Sequence variants of a nanobody modelled against the PLK4 CPB1 domain

The target was the cryptic POLO box 1 (CPB1) domain of human serine/threonine-protein kinase PLK4.

Target sequence: TLRSITSPLVAHRLKPIRQKTKKAVVSILDSEEVCVELVKEYASQEYVKEVLQISSDGNTITIYYPNGGRGFPLADRPPSPTDNISRYSFDNLPEKYWRKYQYASRFVQLVRSK

Starting nanobody, numbered sequentially rather than by an antibody scheme: EVQLVESGGGLVKPGGSLRLSCAASGFLSDFEIMAWFRQAPGKEREFVSAITWGGSTEYARSVKGRFTISRDNAKNSLYLQMNSLRAEDTAVYYCAADIIEVESGDDDEYWYWGQGTLVTVSS

Computed backbone of the complex, before any changes:
Amino acid sequence: TLRSITSPLVAHRLKPIRQKTKKAVVSILDSEEVCVELVKEYASQEYVKEVLQISSDGNTITIYYPNGGRGFPLADRPPSPTDNISRYSFDNLPEKYWRKYQYASRFVQLVRSK
Amino acid sequence: EVQLVESGGGLVKPGGSLRLSCAASGFLSDFEIMAWFRQAPGKEREFVSAITWGGSTEYARSVKGRFTISRDNAKNSLYLQMNSLRAEDTAVYYCAADIIEVESGDDDEYWYWGQGTLVTVSS
């Protein structure tokens, strides 16, 4: 699939916000970073299984899997990063993460338009 | 909190018509794509129809020519006009949406979902 955006997202000077969806929580943090928390339900509780944390200039994407991949209970903020993180530049983000980045980029665009 | 709320389901005789609505509410509910899916008892959820912000539509083969999808972007609402209803159209109908354009028939790609509205087509 061809990429639909050609430049990194920009989240500078946006106020913090946190939006829950069926499959993820998308937020802009106090740090102006953008966070996508992928959520799965086990035994009627929601757990964060994967986090993408995107720098405010959109160029650095940090990915981690809370609690060694077992997930961390969904809370009012993203789980703290673990020791085992992956970090990519916008230009080198693996294909499997691109849709989540696109989501974050559109989310930022919508927040800015309001 | 973004919410999708379906309405308009009910009991209708074969050959009849029914109009479903889905109201989107909440901050940041500007959806690039909206869709209807349905699930009959004991069956997997299946794609019915989708419409993009720009008005491009897609229909499952089984409903094309009988169902018409539309949306009102100003009211953040999605509609499904169902004509010439058949017993096999009996299902719970779900509204789904996403803020990016996704493969219309891939229910795993939609991040926003309603709770569903029941349509029963029976004599």

Nothing was measured at the bench; all structures and outcomes are computational predictions.

(1) The first mutant was L28F+I99Y+Y110D. Binder L28 in CDR1 had rested against target Q19, F107, L110, V111 and K114. In CDR3, I99 had lain along target helix residues Y103, R106, F107 and L110, while Y110 had grazed target K23. The variant's predicted affinity decreased sharply, and the starting design remained the running best. No reliable binding mode emerged. The aromatic rings may have crowded the helix, but their effect could not be separated from that of the added charge.

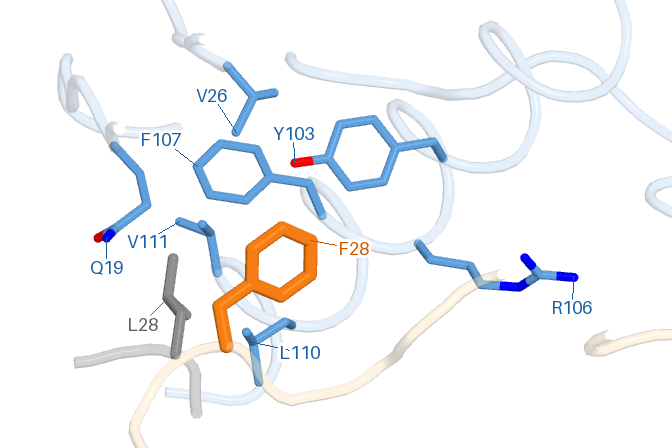
L28F near target Q19, F107, L110 and V111, with the old side chain in gray, the new one in orange and target residues in blue. In every panel, a dashed line is a polar contact in that particular model; the text follows the consensus of the predictions, so the two can differ.

(2) D98S+E103Y removed two acidic side chains from CDR3. Binder D98 had touched target Y103, whereas E103 had no consistent partner. With these swaps, the binder was predicted to grip the target better, and it became the running best. Binder S98 formed a hydrogen bond to target Y103, and the binder's new Y103 brushed target L2. A small neutral hydroxyl may have suited the target tyrosine better than a carboxylate, although either swap could have supplied the gain.

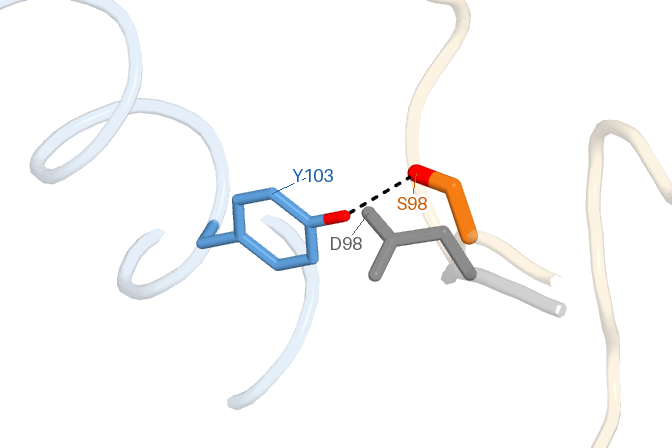
D98S beside target Y103.

(3) L28G removed the CDR1 side chain that had contacted target Q19, F107, L110 and V111. Once it was in the sequence, computed affinity was much lower, and leucine was retained. Glycine scarcely reached target L110, which binder I99 also ceased to contact. Binder F27 gained contacts with target F107 and L110, and binder E32 with target R3. These evidently did not compensate, suggesting that leucine was needed to cover this hydrophobic patch.

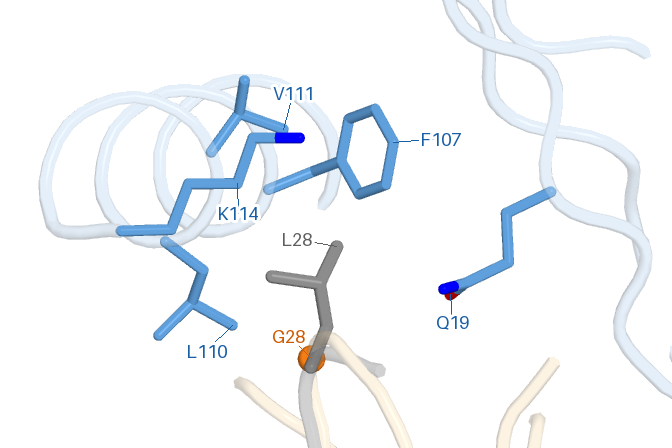
L28G with target Q19, F107, L110, V111 and K114.

(4) D106S+D107E altered CDR3, where D106 had made no lasting target contact and D107 had only skimmed target K23. The variant behaved in the model as a binder equivalent to the running best and was not kept. S106 remained free of the target, and the longer E107 still only skimmed target K23, consistent with both positions being peripheral.

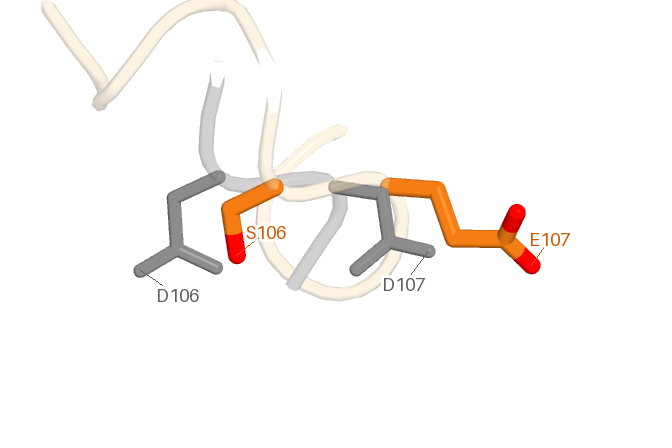
D106S and D107E, with no target residue near enough to be drawn.

(5) E109F+W111V changed two CDR3 residues. E109 had formed a salt bridge with target R99 and a backbone hydrogen bond to target Y103. W111 had paired its backbone with that of target K22 and nestled against target K23, A24, V26, V36 and Y103. For this variant, predicted affinity declined steeply, and both swaps were discarded. The binder could not be placed with confidence. Valine was probably too small to replace the indole ring, although losing the glutamate or adding phenylalanine may also have mattered.

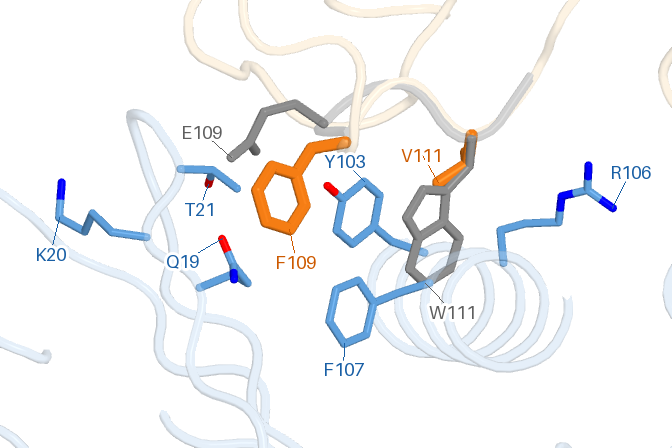
W111V and E109F, with the old binder laid onto the new pose, near target Q19, T21, Y103 and F107.

(6) E109Q neutralized the same glutamate, the salt-bridge partner of target R99. Following this swap, the modelled complex showed essentially unchanged binding, and the running best stood. Glutamine lay against target R99, hydrogen-bonded to it and kept the backbone bond to target Y103. Binder W111 gained a backbone bond to target T21, while binder D108 lost its salt bridge with target K23. A neutral polar residue thus appeared sufficient at position 109.

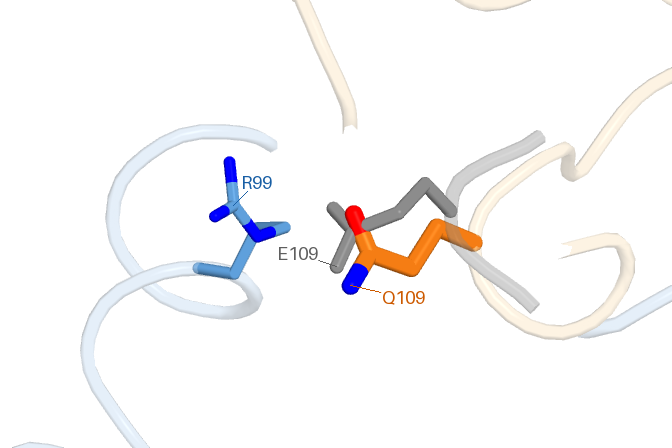
E109Q beside target R99.

(7) I33V+G105P+D106S changed one CDR1 and two CDR3 residues, none in regular contact with the target. The variant's predicted affinity increased, and all three swaps were carried forward. The new residues also stayed off the target, but binder Y103 now leaned on target R99. Proline in place of flexible glycine may have steadied CDR3, although no swap was tested alone.

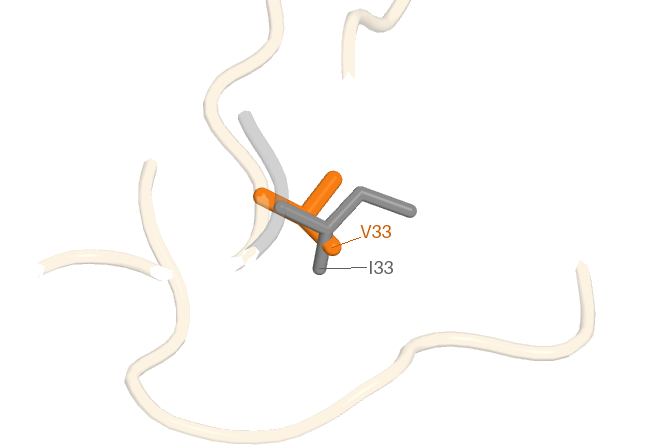
I33V, with no target residue within drawing range.

(8) W53S replaced a bulky CDR2 residue that had no persistent target contact. With this swap, the binder was predicted to grip the target slightly better, and it became the running best. Serine did not engage the target either, so the contacts did not explain the small gain.

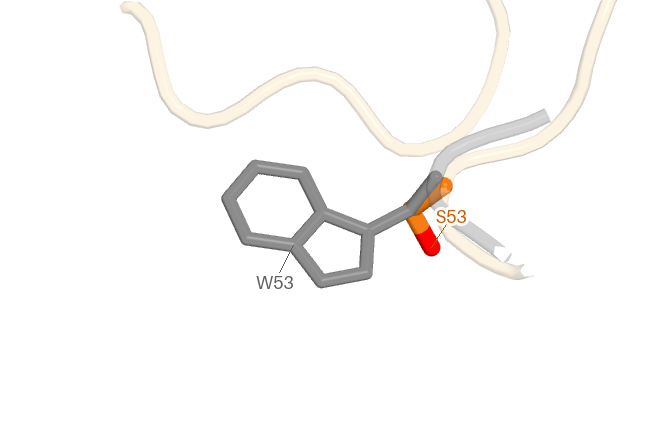
W53S, with no target residue close enough to appear.

(9) E101P placed proline at a CDR3 position whose backbone had hydrogen-bonded to target R99. Once it was in the sequence, expected affinity was about the same, and the swap was not adopted. The bond survived, presumably because it used the carbonyl oxygen, which proline retains. Binder F27 and Y103 gained contacts with target V111 and T1, respectively, while binder L28 lost target Q19 and binder D108 lost its salt bridge.

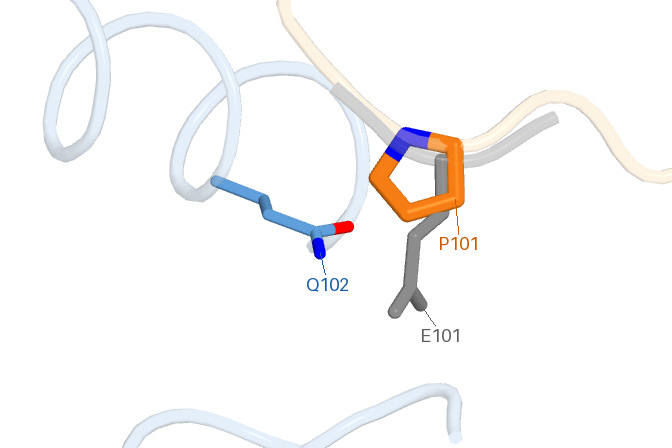
E101P near target Q102.

(10) I99W+I100V+W111R altered three hydrophobic CDR3 residues. The isoleucines had together covered target Q102, Y103, R106, F107 and L110, and W111 had sat against target K23, A24, V36, L38 and Y103. The variant behaved in the model as a severely compromised binder and was dropped. No dependable pose was obtained. Placing a charge against nonpolar strand residues was a plausible cause, as was crowding of the helix by the new tryptophan.

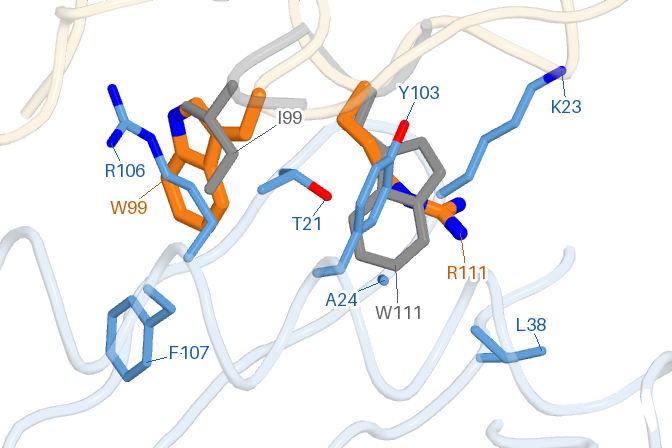
W111R and I99W with target K23, A24, L38, Y103, R106 and F107.

(11) L28W+I100Y+V102Q enlarged three side chains. Binder L28 had occupied the patch around target F107, I100 had contacted target Q102, Y103 and R106, and V102 had just reached target R99. For this variant, computed affinity declined greatly, and the running best was retained. W28 touched target F107, L110 and V111 but not Q19 or K114, and binder F27 and D30 also lost contacts. Y100 and Q102 bonded to the target backbone at R99 and T1, respectively. Tryptophan may have displaced CDR1, though its effect was not isolated.

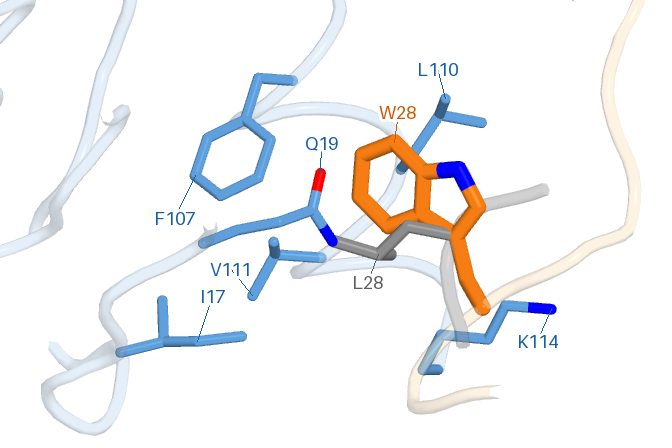
L28W with target I17, Q19, F107, L110, V111 and K114.

(12) D30A+W111V+Y112L spanned CDR1 and CDR3. Binder D30 had touched target L110 and paired with target K114, W111 had covered target A24, V36 and L38, and Y112 had hydrogen-bonded to target Q19 and Y103. Following these swaps, the complex showed strongly impaired predicted binding, and none was kept. Its geometry was too uncertain to assign contacts. The W111V swap, shared with mutant 5, was a likely contributor, but two polar side chains had also been removed.

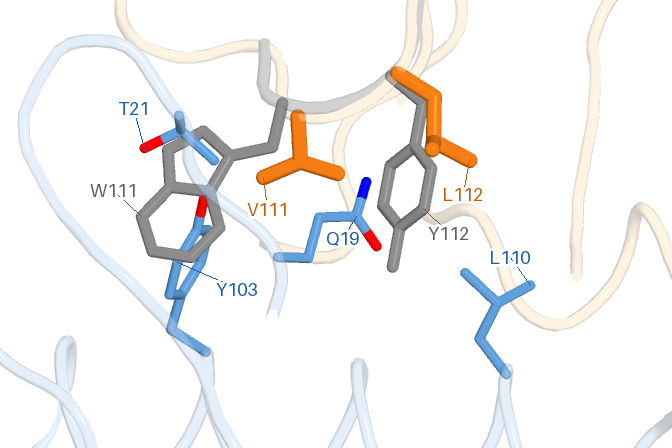
W111V and Y112L, with the old binder superimposed on the new pose, near target Q19, T21, Y103 and L110.

(13) E109R reversed the charge of the CDR3 residue paired with target R99. The variant's predicted affinity was maintained, and glutamate stayed in the running best. Arginine lay against target R99 despite their like charges and made a backbone hydrogen bond to target Y103. Binder E32 gained a salt bridge with target R106, while binder L28 and I99 lost some contacts. As in mutant 6, the salt bridge at position 109 appeared dispensable.

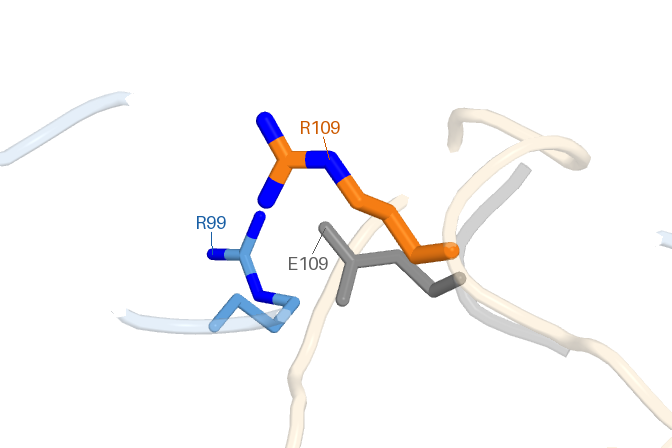
E109R beside target R99.

(14) S29T+T52S+Y103R made one swap in each CDR. Binder S29 and T52 had no stable target contacts, whereas binder Y103 had rested on target R99. With these swaps, the binder was predicted to grip the target about as well as before, and they were not retained. T29 and S52 remained uninvolved. R103 contacted target L2 and bonded to its backbone, which may have offset its proximity to the positive charge of target R99.

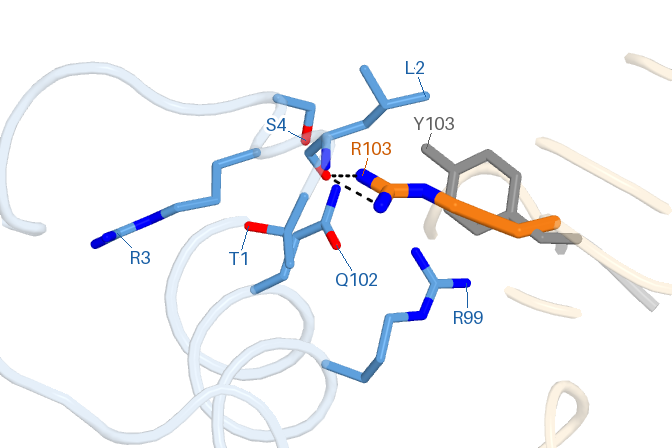
Binder Y103R with target T1, L2, R3, S4, R99 and Q102.

(15) F27W+D108E+W111L preserved each residue's broad chemical class. Binder F27 had touched target I17 and K114, D108 had formed a salt bridge with target K23, and W111 had reached target V36 and L38. Once these swaps were in the sequence, modelled affinity was far lower, and they were discarded. W27 spread onto target F107, L110 and V111 while binder L28 lost contacts, and E108 lost the salt bridge. L111 kept the backbone pairing with target K22 but no longer reached V36 or L38. Incomplete filling of this site and disturbance of CDR1 were both plausible causes.

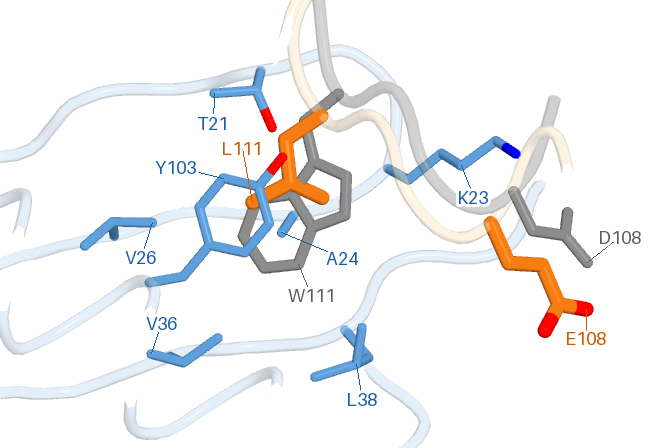
W111L and D108E with target K23, A24, V26, V36, L38 and Y103.

(16) I99L+V102F+W111I exchanged hydrophobic residues in CDR3. I99 had lain on the target helix, V102 had grazed target R99, and W111 had bridged the target's strands and its Y103. The variant behaved in the prediction as a much weaker binder and was set aside. No well-defined complex resulted. The outcome again suggested that a smaller aliphatic residue could not replace W111, although the accompanying swaps prevented a firm assignment.

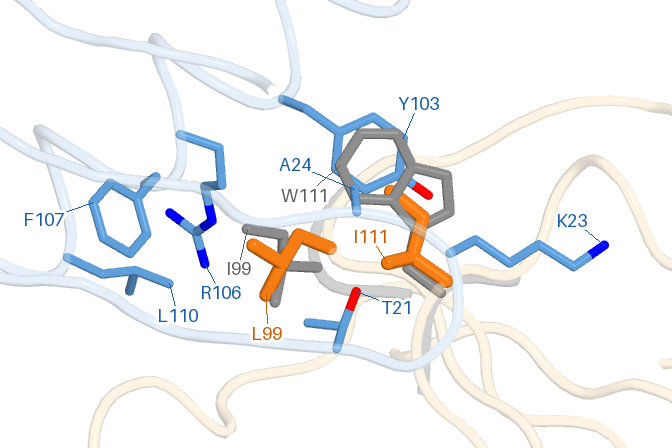
W111I and I99L with target K23, A24, Y103, R106, F107 and L110.

(17) Binder Y103S removed the CDR3 ring that had leaned on target R99. For this variant, predicted affinity held steady, and tyrosine was kept. Serine made only glancing contact with target T1 and R99, while binder I100 picked up a contact with target R99. The ring therefore seemed unnecessary, hinting that the gain in mutant 2 had come from D98S or from removing the glutamate.

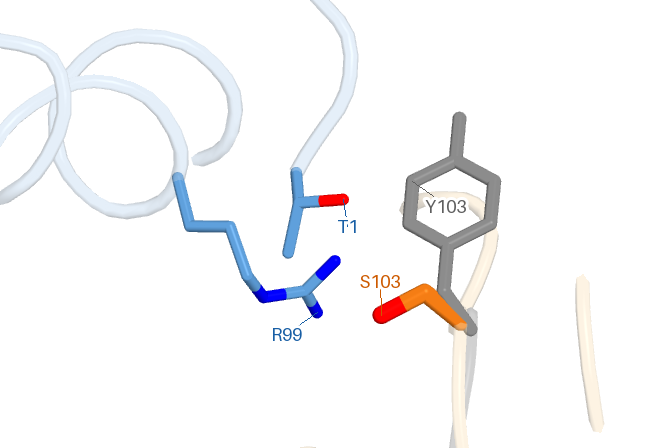
Binder Y103S near target T1 and R99.

(18) L28I+E101A changed the CDR1 leucine that had contacted target Q19, F107, L110, V111 and K114, and the CDR3 glutamate whose backbone had bonded to target R99. Following these swaps, the modelled complex showed slightly impaired binding, and the running best stood. A101 kept the backbone bond, but I28 reached only target F107 and L110, and binder D30 lost its salt bridge with target K114. Since position 101 had tolerated proline, a poorer fit of the β-branched isoleucine was the likelier cause.

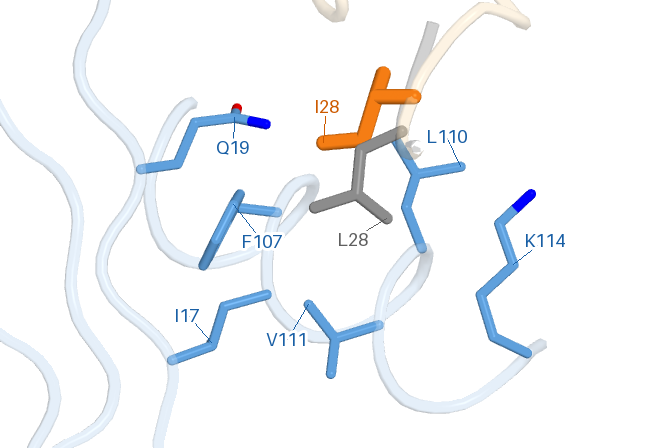
L28I with target I17, Q19, F107, L110, V111 and K114.

(19) I99L+E101Q+Y112S lay within CDR3. I99 had contacted the target helix, the E101 backbone had bonded to target R99, and Y112 had touched target T21 and hydrogen-bonded to target Q19 and Y103. The variant's computed affinity was maintained, and the swaps were not carried forward. L99 kept target Y103, F107 and L110 but lost R106, Q101 kept the backbone bond, and S112 made only marginal contact. This tolerance suggested that I99L and the loss of Y112 had not been the main liabilities in mutants 16 and 12.

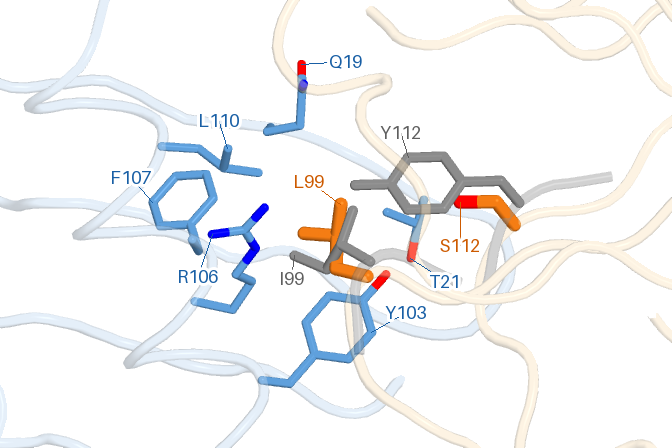
I99L and Y112S with target Q19, T21, Y103, R106, F107 and L110.

The best design overall was mutant 8, which carried I33V+W53S+D98S+E103Y+G105P+D106S. It was predicted to bind far better than the starting nanobody, and its interface was modelled with confidence.

Final sequence: EVQLVESGGGLVKPGGSLRLSCAASGFLSDFEVMAWFRQAPGKEREFVSAITSGGSTEYARSVKGRFTISRDNAKNSLYLQMNSLRAEDTAVYYCAASIIEVYSPSDDEYWYWGQGTLVTVSS

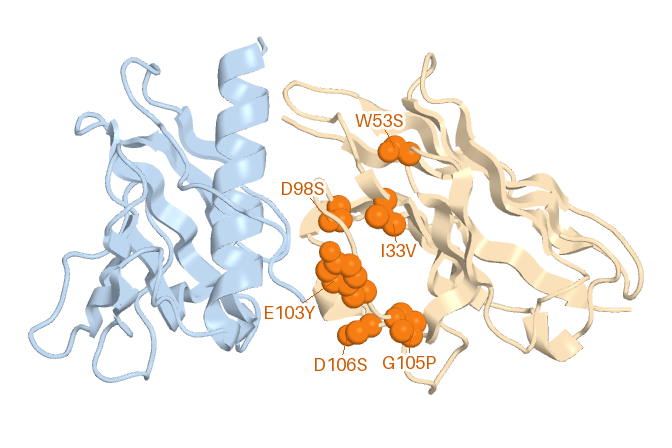
The whole final complex, with the target in pale blue, the binder in pale orange and side chains that differ from the start as orange spheres.

The predictions favored a binder that covered two largely hydrophobic target surfaces: the helix face formed by Y103, F107, L110 and V111, and the strand residues A24, V36 and L38. On the helix, binder position 28 was best served by leucine. Glycine alone was very costly, and mutants carrying aromatic residues there fared much worse than the one carrying isoleucine. Binder positions 99 and 100 suited medium aliphatic side chains, with leucine tolerated at 99. Against the strands, the predictions favored tryptophan at binder position 111. Every mutant lacking it fared far worse, although it was never replaced alone.

The surrounding contacts appeared more permissive. Binder F27, D30 and D108 met target I17, K114 and K23, respectively, but their individual value was not established. Binder position 109 accepted acidic, neutral or basic side chains, and positions 101, 103 and 112 tolerated substantial changes. The predicted gains came from swaps at the rim of the interface or outside it, which together removed acidic residues and a tryptophan and added a CDR3 proline. The predictions thus favored adjusting the periphery while avoiding aromatic bulk at binder positions 28, 99 and 100, removal of the L28 side chain, and smaller or charged replacements for W111.